Editing a nanobody against a halobacterial DUF433 protein

The target is a DUF433 domain-containing protein from Halobacteria, or possibly one domain of it.

Target sequence: MSSPEVVRTPDVLDGEPRLAETDISVLEVWSYVRELEWSHTETACHLSVSEPQIRAAVDYCEANPEEIAAVQEARRDREAAMAADLDV

Starting nanobody: QVQLVESGGGLVQAGDSLRLSCAASGRTAGLSAMAWFRQAPGKEREFVAAITLEGGSTYYADSVRGRFTISKDNAKNTVNLRMNSLKSEDTAIYYCAAAPFYYYTTIASSSNYHYWGQGTQVTVSS

The site combines an acidic and hydrophobic stretch of helix and loop, target D23 to W38, with a charged helical stretch, R75 to A83, plus L13 and H46. Numbering is sequential along each chain and follows no antibody scheme. Every structure and outcome here is a prediction, with no input from binding measurements. All edits are to the binder, and each candidate is built on and compared with the running best.

1. Q: Binder Y104 in CDR3 lies against target R78 and M82. What does Y104L do? A: It is predicted to be advantageous, and this candidate becomes the running best. Leucine keeps target M82 and trades R78 for E79, while binder H114 gains packing and a hydrogen bond with target H46. A compact aliphatic group may fit beside the methionine better than a ring does.

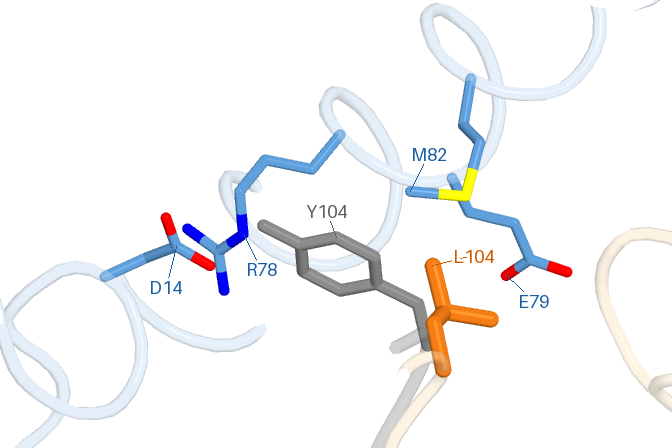
Y104L near target D14, R78, E79 and M82, with the old side chain gray, the new one orange and target residues blue. In every panel, a dashed line is a polar contact in that particular model; the text follows the consensus of the predictions, so the two can differ.

2. Q: Binder S57 in CDR2 touches target E79 and hydrogen-bonds to it. How does S57T fare? A: It is predicted to be tolerated, leaving the running best unchanged. Threonine makes the same contacts, presumably because it also offers a hydroxyl on a short side chain.

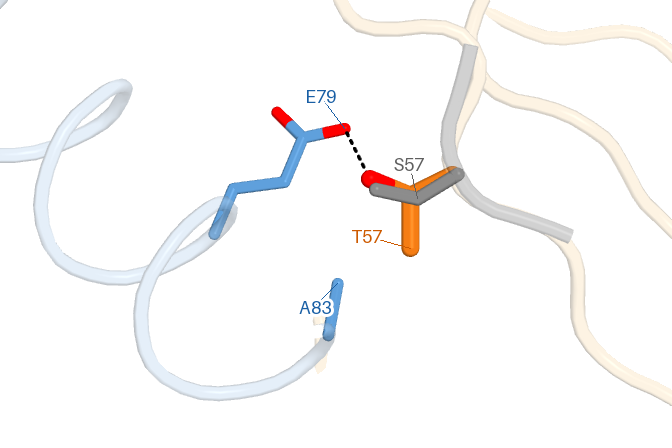
S57T beside target E79 and A83.

3. Q: Binder Y102 in CDR3 hydrogen-bonds to target E79 and, through its own backbone, to target R75. What follows from Y102L? A: The result is a predicted loss, so tyrosine stays. Leucine retains only the backbone bond, although binder Y59 picks up contact with target L86. A branched side chain may suit this helical surface less well than a flat ring.

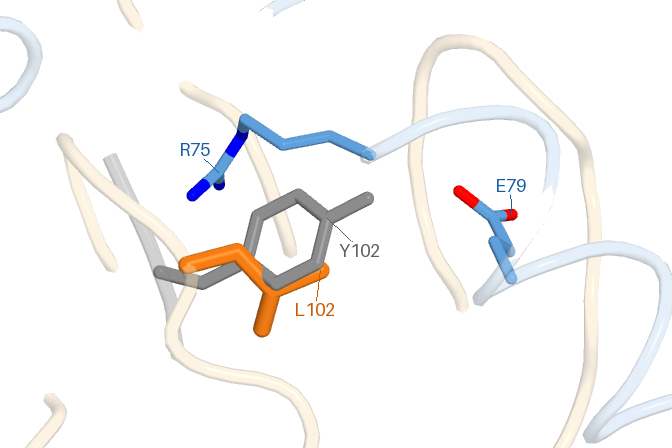
Y102L with target R75 and E79.

4. Q: What happens when S57R replaces the binder serine bonded to target E79 with a long, positive side chain? A: The edit is predicted to be severely damaging and is dropped. No reliable binding arrangement emerges, so contacts cannot explain the result. Arginine may be too large here, despite the opposite charge nearby.

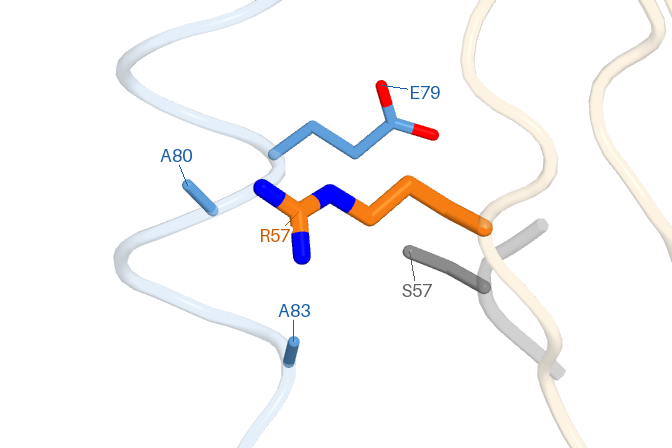
S57R near target E79, A80 and A83.

5. Q: Y102F removes the hydroxyl from the binder tyrosine that bonds to target R75 and E79. What is the effect? A: Little change is predicted, and the running best keeps tyrosine. The backbone bond to target R75 survives, while the bond to E79 goes. Since leucine loses that same bond and fares worse, the ring seems to matter more than the hydroxyl.

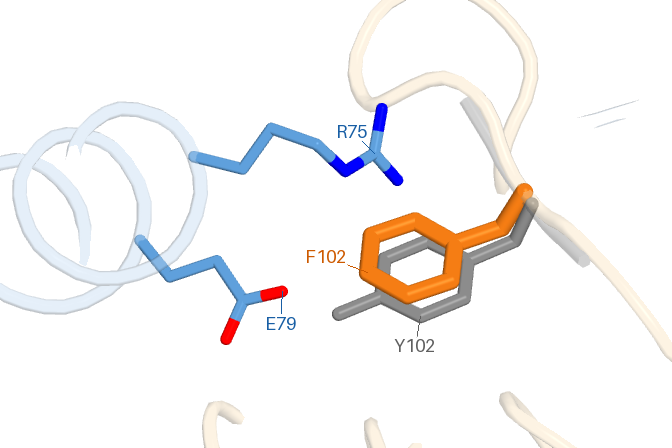
Y102F with target R75 and E79.

6. Q: Binder S110 in CDR3 has no persistent contact with the target. What comes of S110E? A: The edit is predicted to be neutral and is not kept. Glutamate finds no lasting partner either, so its charge probably sits too far from the interface to matter.

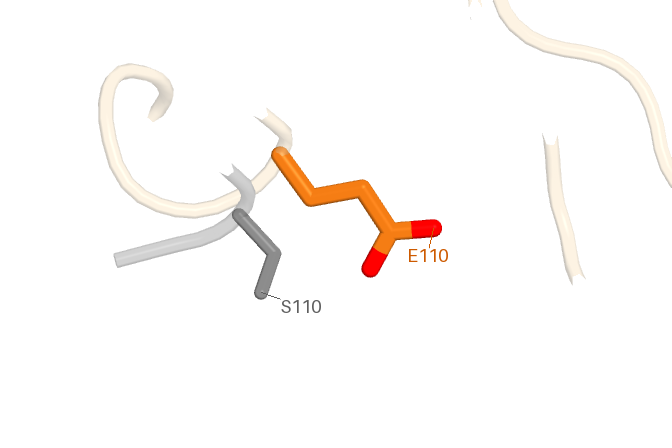
S110E, with no target residue close enough to draw.

7. Q: Binder P100 in CDR3 rests on target Y32 and L36. How does P100A compare? A: It is predicted to stabilize the complex and joins the running best. Alanine preserves both contacts, and neighboring binder F101 now also reaches target S31. Releasing proline's backbone constraint may let the loop settle more closely.

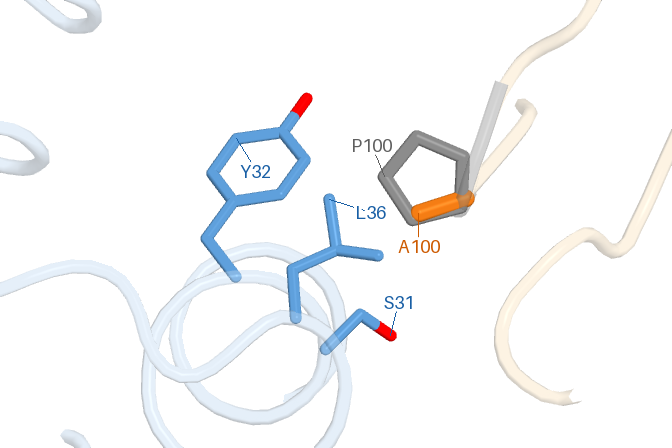
P100A beside target S31, Y32 and L36.

8. Q: Binder Y103 in CDR3 sits against target L13, S25 and E28, hydrogen-bonding to E28 and the S25 backbone. What does Y103L bring? A: It brings a predicted loss and is set aside. Leucine touches only target L13. Binder A100 gains a backbone hydrogen bond to target S31, while binder F101 loses contact with that serine. Hydrophobicity alone apparently cannot replace tyrosine's reach and polar bonds.

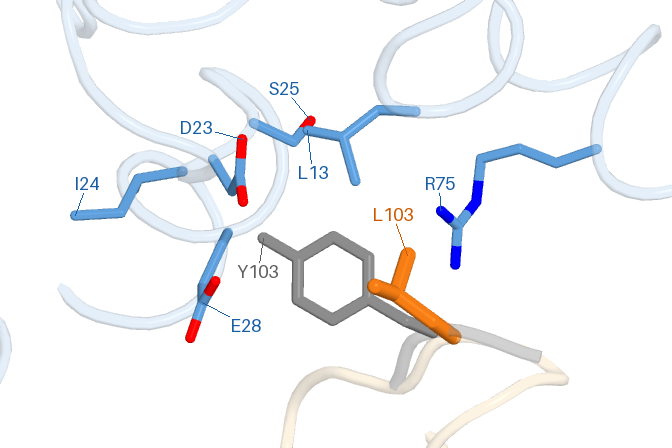
Y103L among target L13, D23, I24, S25, E28 and R75.

9. Q: Binder F101 in CDR3 nestles among target S25, L27, E28, S31 and R75. What is expected of F101S? A: It is predicted to destabilize the complex greatly, so phenylalanine remains. The nanobody can no longer be placed on the target with confidence. A plausible reason is that small, polar serine cannot fill the space where the ring bridges the site's two stretches.

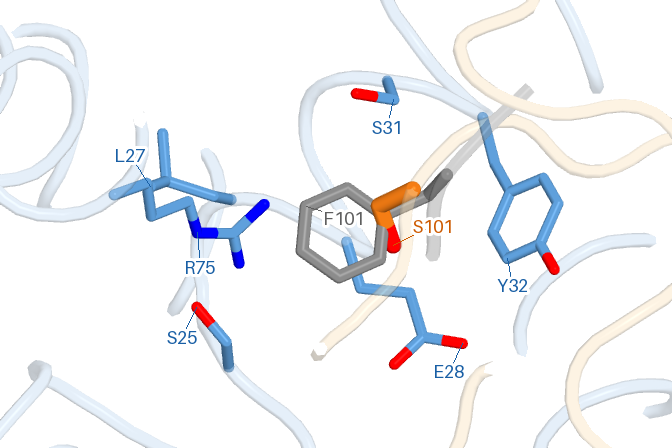
F101S among target S25, L27, E28, S31, Y32 and R75.

10. Q: Binder G56 in CDR2 lacks a regular target partner. Does G56N change anything? A: The candidate is predicted to be about level with the running best, which stands. Asparagine only grazes target E79, probably too lightly to contribute.

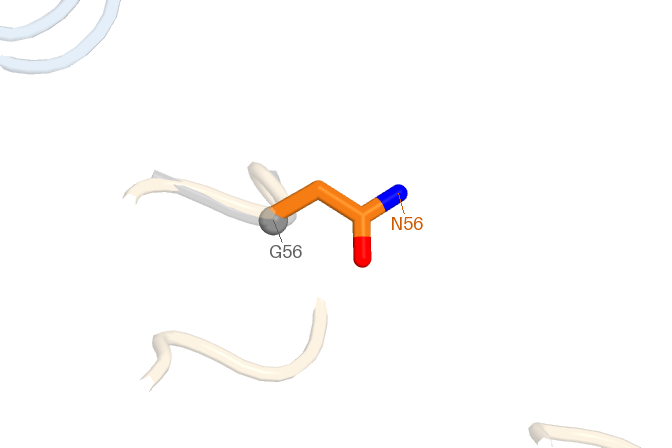
G56N, with no target residue within drawing range.

11. Q: Binder L104 contacts target E79 and M82. With binder A100 in place, what does the reversal L104Y do? A: It is predicted to be damaging, and leucine is retained. Tyrosine returns to target R78 and M82 and gives up E79. The apparent preference for leucine's fit thus holds with either proline or alanine at binder position 100.

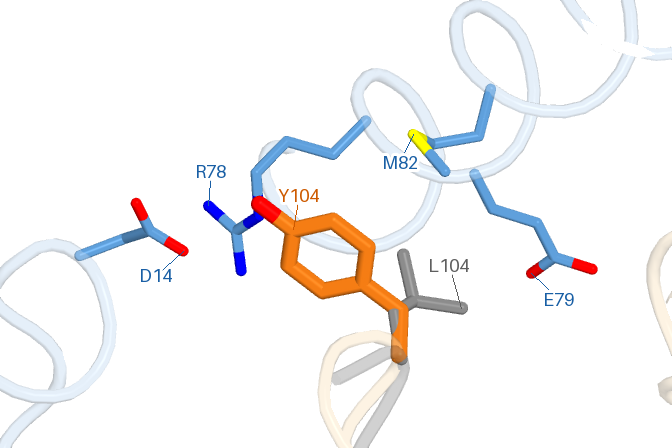
L104Y near target D14, R78, E79 and M82.

12. Q: S57G removes the binder side chain that touches and hydrogen-bonds to target E79. How does the complex respond? A: A loss is predicted, so serine stays. Glycine makes no sustained target contact. Together with the threonine and arginine results, this suggests that a short hydroxyl-bearing side chain suits the position.

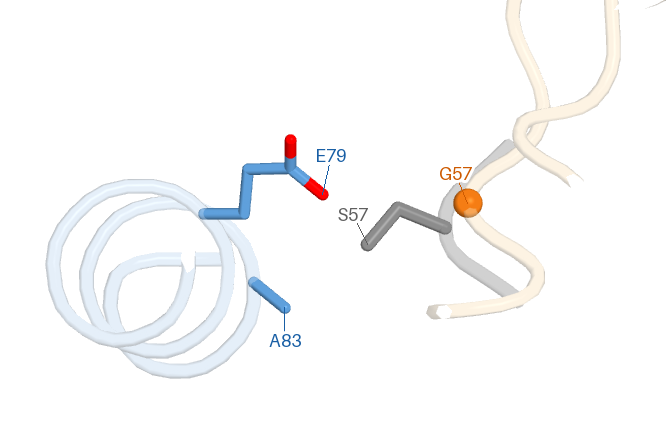
S57G beside target E79 and A83.

13. Q: Y103N puts a small amide in place of the binder ring that contacts target L13, S25 and E28. What results? A: The edit is predicted to destabilize the complex and is discarded. Asparagine hydrogen-bonds to target R75 but keeps none of tyrosine's contacts, and binder F101 again loses target S31. It is probably too short to combine packing and bonding as tyrosine does.

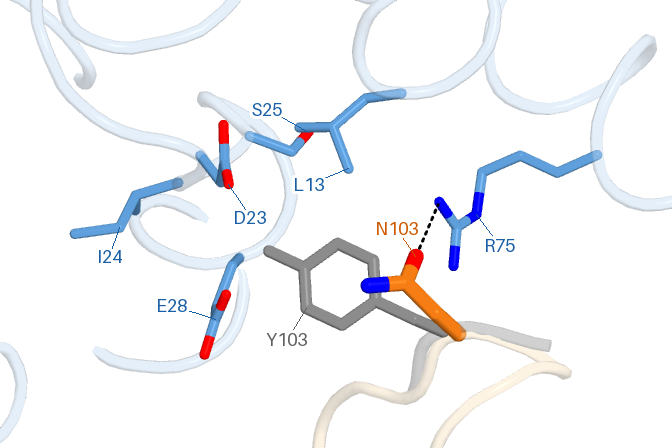
Y103N among target L13, D23, I24, S25, E28 and R75.

14. Q: Binder R27 in CDR1 forms a salt bridge with target E37. How does R27N turn out? A: It is predicted to be tolerated, without displacing the running best. Asparagine instead hydrogen-bonds to the backbone of target E35 and L36, which may compensate for the missing charge pair.

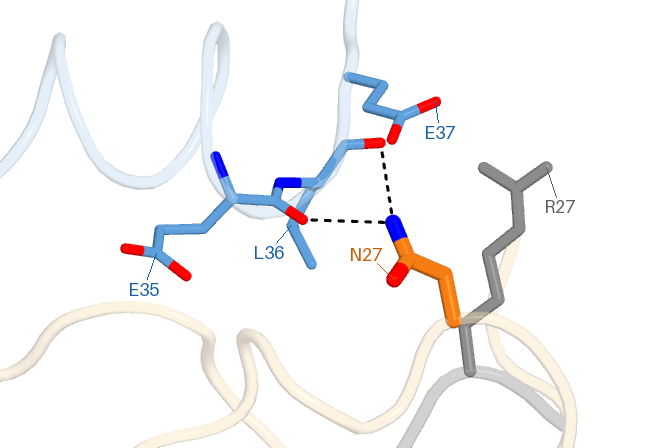
R27N beside target E35, L36 and E37.

15. Q: Binder G55 in CDR2 just brushes target E79. What is the effect of G55L? A: This is a predicted gain, and the edit enters the running best. Leucine lies against target R76 and E79. Binder E54 adds packing with target R76, as does binder Y102 with target E79, while binder H114 loses a hydrogen bond to target Y32. Leucine likely helps by covering the hydrocarbon stems of the charged side chains.

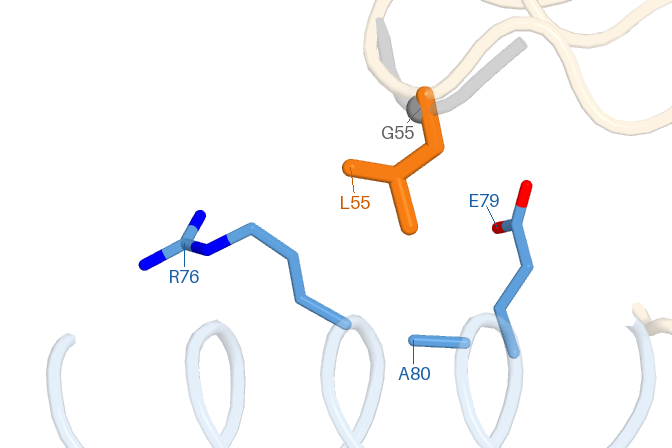
G55L near target R76, E79 and A80.

16. Q: F101I swaps the binder ring amid target S25, L27, E28, S31 and R75 for a branched hydrophobic group. How does it fare? A: A large loss is predicted, and the running best is unchanged. Isoleucine keeps target L27, E28 and R75 and adds Y32, but loses S25 and S31. Elsewhere, binder L55 reaches target A80, and binder H114 regains its bond to target Y32. With serine also disfavored, the ring's size and flatness appear important.

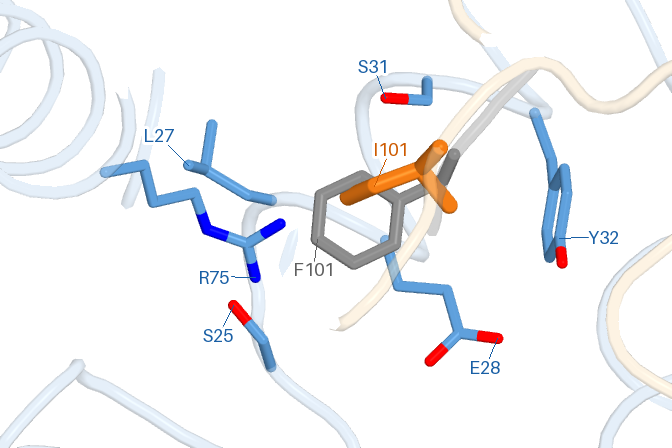
F101I among target S25, L27, E28, S31, Y32 and R75.

The overall best design carries G55L/P100A/Y104L. It shows a large predicted gain over the start, and its interface is modelled with confidence.

Final sequence: QVQLVESGGGLVQAGDSLRLSCAASGRTAGLSAMAWFRQAPGKEREFVAAITLELGSTYYADSVRGRFTISKDNAKNTVNLRMNSLKSEDTAIYYCAAAAFYYLTTIASSSNYHYWGQGTQVTVSS

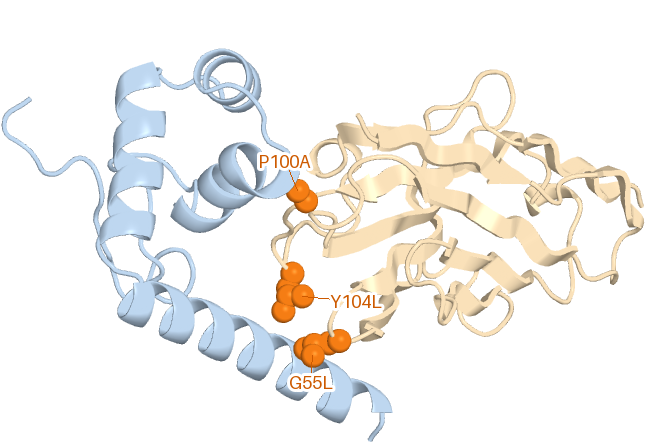
The whole final complex, with the target pale blue, the binder pale orange and the G55L/P100A/Y104L side chains as orange spheres.

The predictions favor an aromatic core in the binder's CDR3: F101 bridging the site's two stretches, tyrosine or phenylalanine at 102 beside target R75, and Y103 bonding to target S25 and E28. On either side, they prefer alanine to proline at binder position 100 and leucine to tyrosine at 104.

In CDR2, they favor leucine at 55 against target R76 and E79, and serine or threonine at 57 to bond with that glutamate. Binder T52, E54, H114 and Y115 also make modelled contacts, though no edit tests them. Binder positions 27, 56 and 110 each tolerate the one alternative tried. The predictions argue against non-aromatic replacements at binder positions 101 to 103, above all at 101, and against glycine or, especially, arginine at 57.